A glutamate lies among tyrosines and hydrophobic side chains on the strands that form this binding site. The target is a DUF3168 domain-containing protein from Anaerotignum, and the binder is a 71-residue, three-helix minibinder.

Target sequence: MLQNDLYQLLAKTGLDVYFYQTEEPVSPPYVVYLRDGTASWGSDDRNFIRKDSYIVEFYSVKQDAENQGKIETLLDSAGINYTTVESYLQDEGLYMVAFYFDIVRKV

Starting binder: SKKDEELFRKSFARLVNRVENGLGPLTPAQLDQLRAIFEEAFAKAIKQYSDDDQIATEAMVKARRKFLKAQ

Every structure and binding outcome here is computed, not measured. Substitutions are always in the binder, and each variant is built on and compared with the incumbent, the best design so far.

## Variant 1

Q: What do p.Glu20Ile, p.Val61Arg and p.Lys69Arg do together?

A: Computed binding goes down sharply, and the start remains the incumbent. No reliable pose emerges. Val61 had packed against target Leu89 and Met96, where arginine may fit poorly, but no substitution is tested alone.

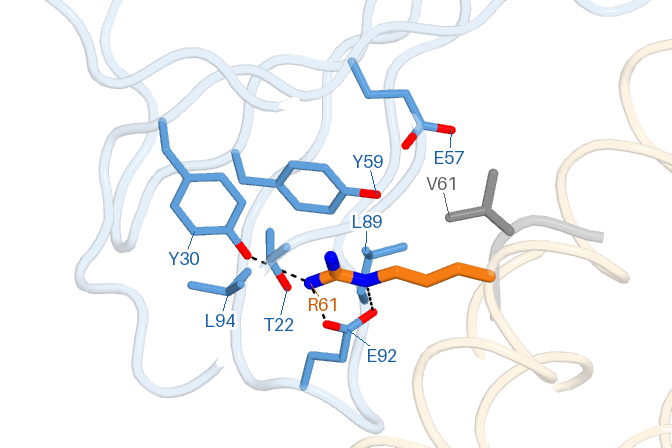
Binder p.Val61Arg, old side chain gray and new orange, with target residues including Glu57, Tyr59 and Leu89 in blue. Throughout, dashed lines are the polar contacts of just the one model drawn; the text goes by what most predictions agree on, which may be fewer bonds.

## Variant 2

Q: How does p.Glu58His, in helix 3, fare?

A: It outperforms the start in silico and becomes the incumbent. Histidine keeps the hydrogen bond to target Ser87 and adds packing against Leu89, so its ring probably suits this partly polar, partly hydrophobic spot.

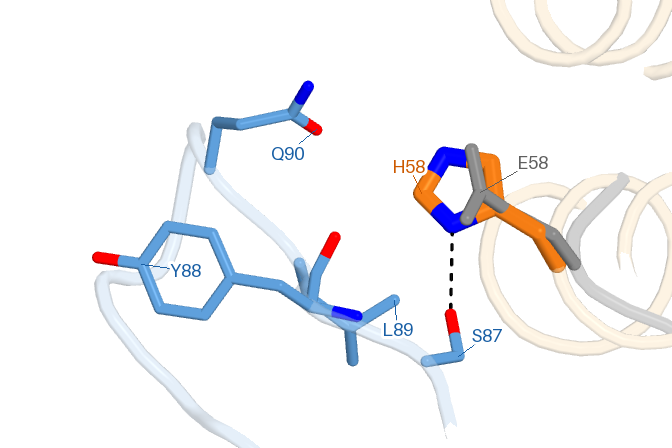
Binder p.Glu58His with target Ser87 and Leu89.

## Variant 3

Q: What follows from p.Val61Asn, in helix 3?

A: It is predicted to weaken binding and is dropped. Asparagine hydrogen-bonds to target Glu57 and Tyr59 but leaves Leu89, while binder Arg65 loses its bonds to target Tyr30 and Tyr59. The new polar contacts apparently cannot repay these losses.

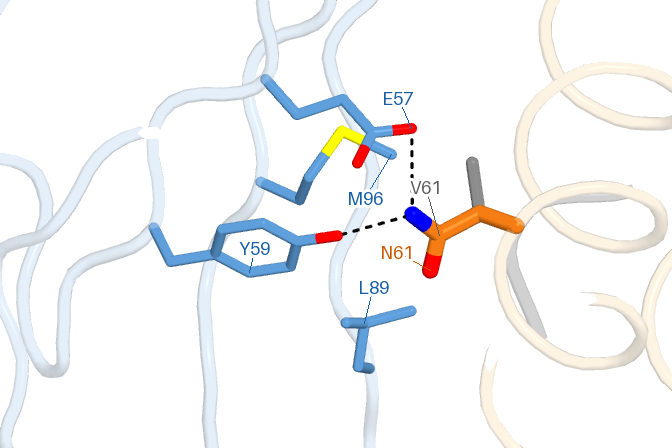
Binder p.Val61Asn with target Glu57, Tyr59 and Leu89.

## Variant 4

Q: What does p.Arg18His do in helix 1?

A: Computed binding goes up, and the substitution is kept. Histidine still rests on target Leu34, gives up Ile55, and replaces the salt bridge to Asp36 with a hydrogen bond. These contacts do not clearly explain the gain.

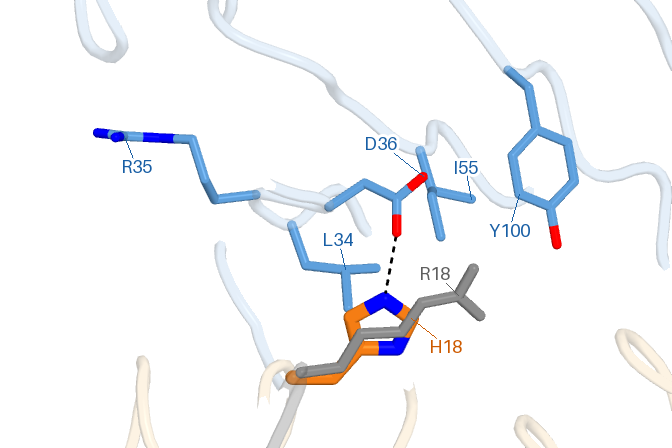
Binder p.Arg18His with target Leu34, Asp36 and Ile55.

## Variant 5

Q: How do p.Val19Ala, p.Pro28Asp and p.Lys62Val, one per helix, compare?

A: The trio is superior by the score and carries forward. Ala19 loses a backbone hydrogen bond to target Tyr20, Val62 loses lysine's salt bridge to target Asp91, and position 28 still makes no lasting contact. However, binder Asn21, Leu23 and Tyr49 gain packing on target Arg35, Tyr20 and Ser87, respectively. The interface may settle better, though no single substitution can be credited.

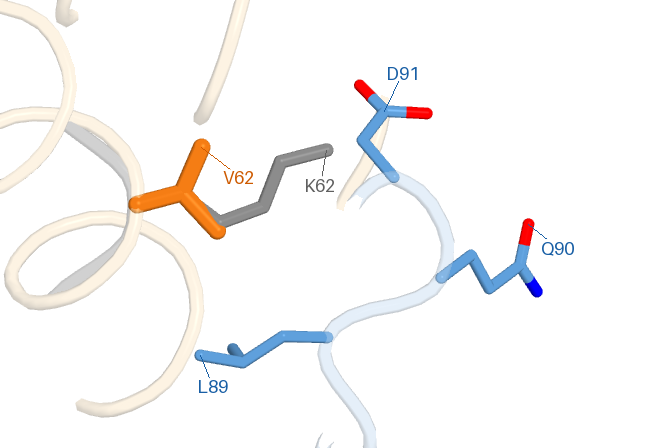
Binder p.Lys62Val with target Leu89 and Asp91.

## Variant 6

Q: What happens with p.Gln48Glu, in helix 2?

A: Computed binding holds level, so Gln48 stays. Its hydrogen bond to the backbone of target Tyr88 disappears in the variant, apparently at little cost.

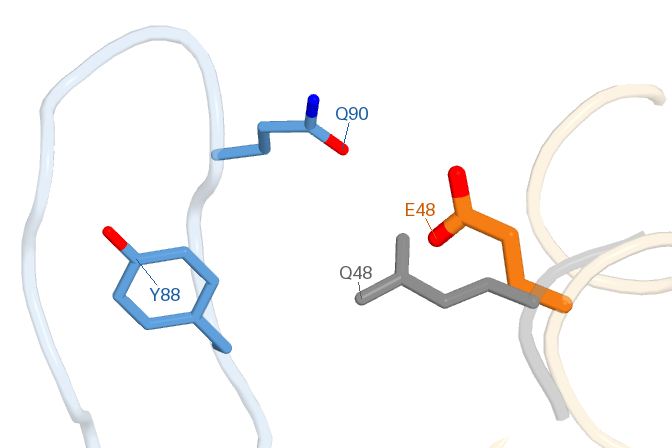
Binder p.Gln48Glu with target Tyr88 and Gln90.

## Variant 7

Q: How does p.Asn17His, in helix 1, perform?

A: It roughly ties in silico and is not adopted. Asparagine's hydrogen bond to the backbone of target Asp36 gives way to glancing contact with Asp36 and Gly37, suggesting that bond is dispensable.

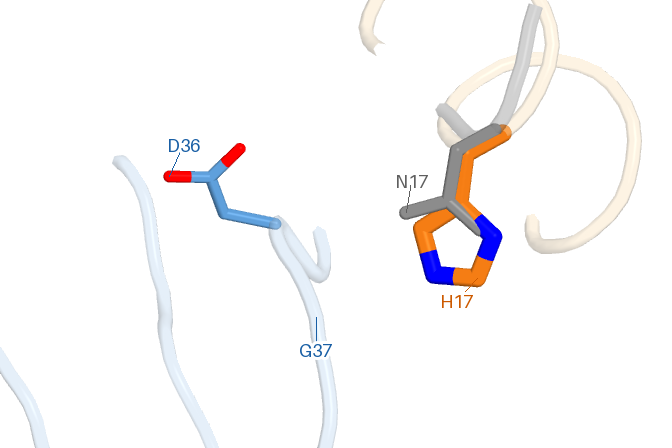
Binder p.Asn17His with target Asp36 and Gly37.

## Variant 8

Q: What is the effect of p.Arg64Leu, in helix 3?

A: The variant is expected to be a weaker binder, so Arg64 stays. Arginine packs against target Tyr20 and Leu34, forms a salt bridge with Glu57 and hydrogen-bonds to Tyr59. Leucine only grazes Leu34, presumably lacking the necessary reach and charge.

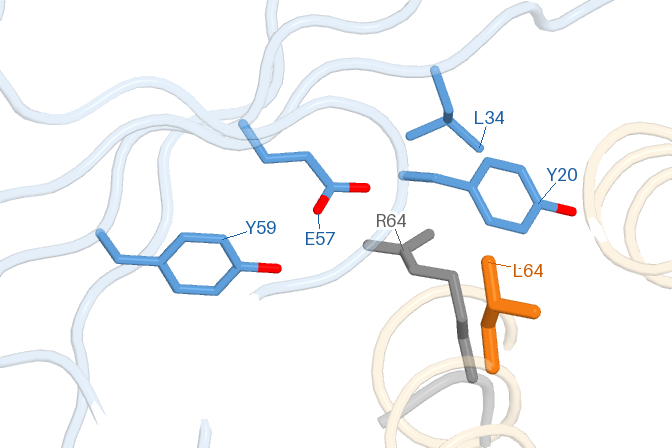
Binder p.Arg64Leu with target Tyr20, Leu34, Glu57 and Tyr59.

## Variant 9

Q: What comes of combining p.Gly22Asn, p.Arg64Lys and p.Leu68Arg?

A: Predicted binding is about the same, and the incumbent stands. Lys64 preserves the salt bridge to target Glu57, which may explain the tolerance. Arg68 retains target Gln21 but leaves Tyr20, against which binder Asn22 now packs.

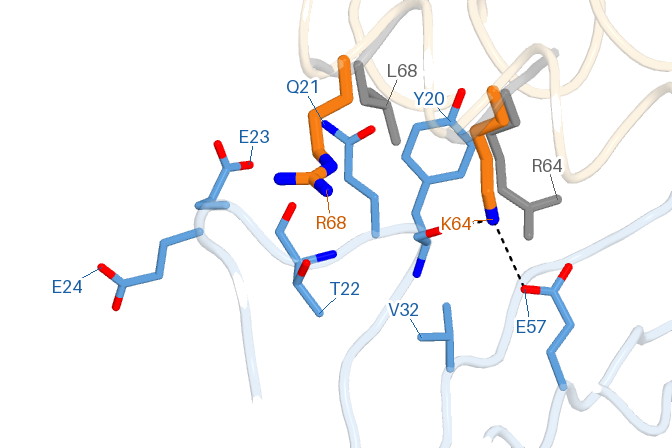
Binder p.Arg64Lys and p.Leu68Arg with target Tyr20, Gln21 and Glu57.

## Variant 10

Q: Where does p.Thr57Asn, in helix 3, rank?

A: It is comparable by the score, and Thr57 remains. Both small polar side chains pack against target Val85 and Tyr100 and hydrogen-bond to the latter.

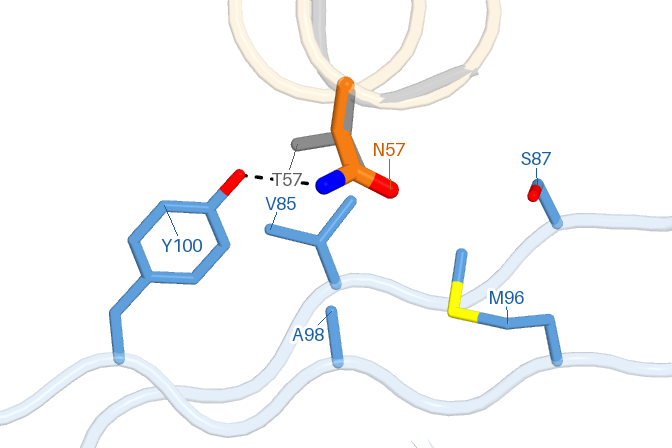
Binder p.Thr57Asn with target Val85 and Tyr100.

## Variant 11

Q: How do p.Arg14Pro, p.Lys44Arg and p.Met60Gly fare together?

A: They underperform in silico and are discarded. Position 14 loses its salt bridge to target Asp36, Arg44 gains one to target Asp91, and position 60 no longer brushes target Tyr100. Proline and glycine may also destabilize their helices.

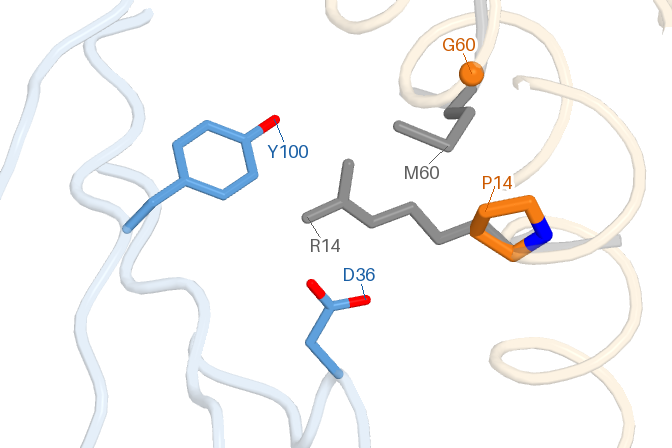
Binder p.Arg14Pro and p.Met60Gly with target Asp36 and Tyr100.

## Variant 12

Q: What results from p.Asn21Glu, p.Arg64Pro and p.Leu68Ala?

A: The combination is inferior by the score and is set aside. Glu21 gains a salt bridge to target Arg35, but Pro64 loses the bonds to target Glu57 and Tyr59, and Ala68 scarcely reaches target Gln21. The losses on helix 3 probably dominate.

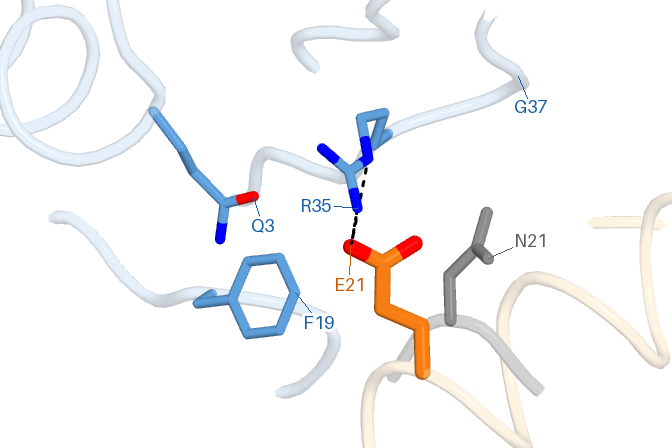
Binder p.Asn21Glu with target Phe19 and Arg35.

## Variant 13

Q: What does the charge reversal p.Glu40Lys do?

A: Computed binding is essentially unchanged, and Glu40 stays. Neither side chain at this helix 2 position makes sustained contact with the target.

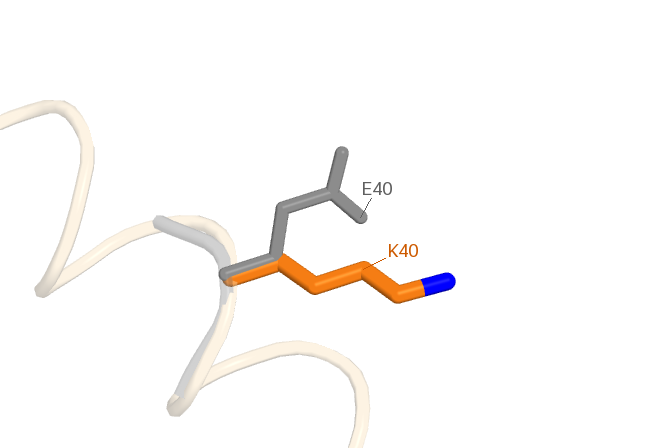
Binder p.Glu40Lys, with no target residue near enough to draw.

## Variant 14

Q: How does p.Val62Trp, in helix 3, compare?

A: It about matches the incumbent in silico and is not kept. Valine skims target Leu89, whereas tryptophan hydrogen-bonds to Asp91. Binder Arg65 loses its packing on target Leu89, perhaps offsetting that gain.

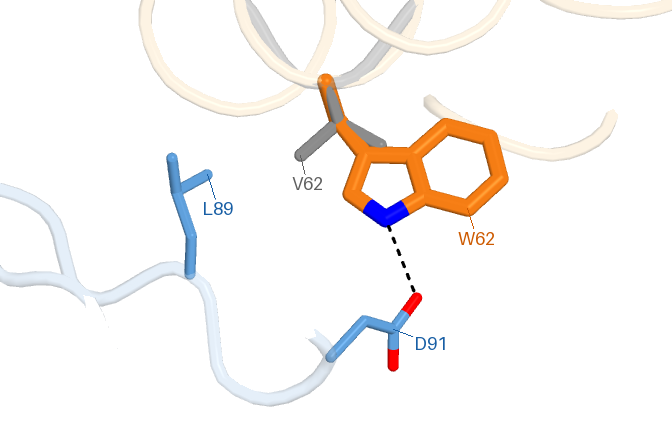
Binder p.Val62Trp with target Leu89 and Asp91.

## Variant 15

Q: What happens with p.Val61Thr?

A: Predicted binding stays level, and valine remains. Threonine preserves the packing against target Tyr59, Leu89 and Met96. Unlike asparagine, it shares valine's branched shape, which seems to matter more than strict hydrophobicity.

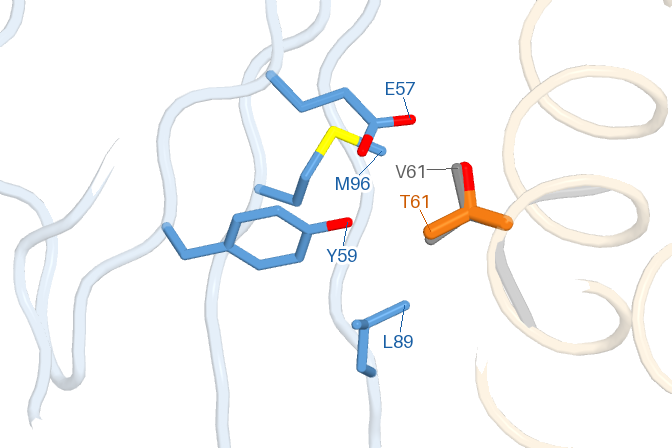
Binder p.Val61Thr with target Tyr59, Leu89 and Met96.

## Variant 16

Q: What follows from p.Asn21Leu, p.Thr57Ser and p.Val61Tyr?

A: They are predicted to weaken binding greatly, and none is kept. Leu21 loses a hydrogen bond to the backbone of target Arg35, and Ser57 loses packing on target Tyr100. Tyr61 leaves target Tyr59 and Leu89 for Glu57, Ala98 and Tyr100, while binder Arg64 loses its packing. Crowding by tyrosine is plausible but not isolated.

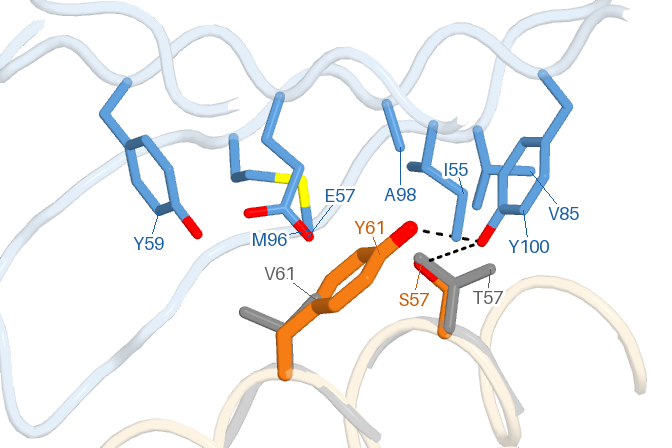
Binder p.Val61Tyr and p.Thr57Ser with target Glu57, Met96 and Tyr100.

## Variant 17

Q: How do p.Arg64Glu, p.Arg65Trp and p.Lys69Gly perform in helix 3?

A: The variant is far inferior by the score, and the incumbent holds. Glu64 brings a like charge beside target Glu57, and positions 65 and 69 lose their salt bridges to target Glu92. Tryptophan's packing apparently cannot make up for the lost charge pairing.

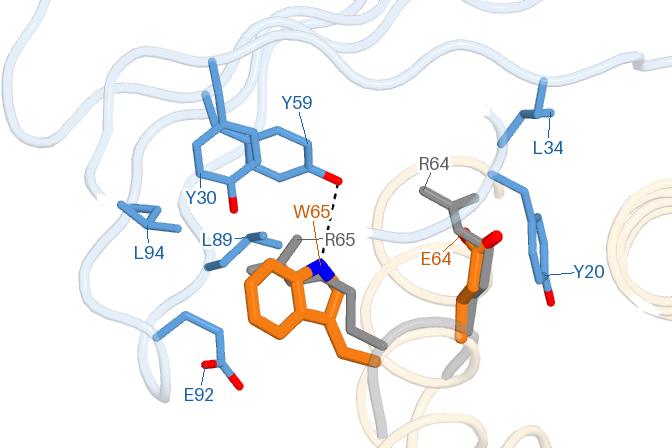
Binder p.Arg65Trp and p.Arg64Glu with target Tyr59, Glu92 and Leu94.

## Variant 18

Q: What do p.Ala19Glu, p.Arg64His and p.Leu68Thr do together?

A: Computed binding goes down steeply, and they are rejected. The binder cannot be placed with confidence, so contacts offer no explanation. Losing Arg64's pairing with target Glu57 is one possible cause.

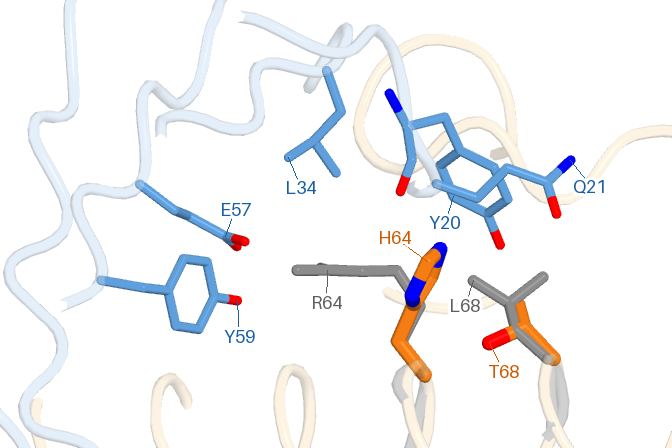
Binder p.Arg64His and p.Leu68Thr, laid onto the incumbent's pose, with target Tyr20, Gln21 and Glu57.

## What the predictions favor

The best design is variant 5, carrying p.Arg18His, p.Val19Ala, p.Pro28Asp, p.Glu58His and p.Lys62Val. It is expected to be a much stronger binder than the start, and its interface is modelled with confidence.

Final binder: SKKDEELFRKSFARLVNHAENGLGPLTDAQLDQLRAIFEEAFAKAIKQYSDDDQIATHAMVVARRKFLKAQ

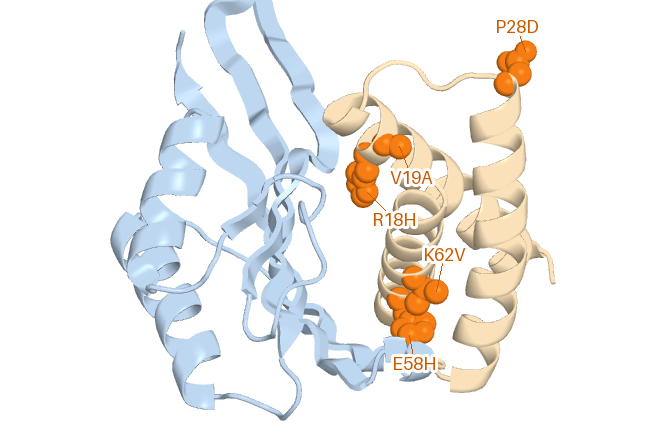
The final complex, target pale blue and binder pale orange, with side chains that differ from the start as orange spheres.

Helix 3 carries most of the modelled interface. The predictions favor a long, positive side chain at binder position 64, facing target Glu57, and a compact, branched valine or threonine at 61, against target Tyr59, Leu89 and Met96. Histidine is preferred to glutamate at 58, and threonine or asparagine serves at 57. Binder Arg65 and Lys69 pair with target Glu92, although neither is tested alone. On helix 1, histidine is preferred to arginine at 18, beside target Leu34 and Asp36.

Binder positions 17, 40, 48 and 62 tolerate the single substitutions tried. The predictions argue against asparagine at 61 and against removing the positive charge at 64. Combined variants also suggest avoiding bulky residues at 61, an acid facing target Glu57, and new prolines or glycines within the contacting helices.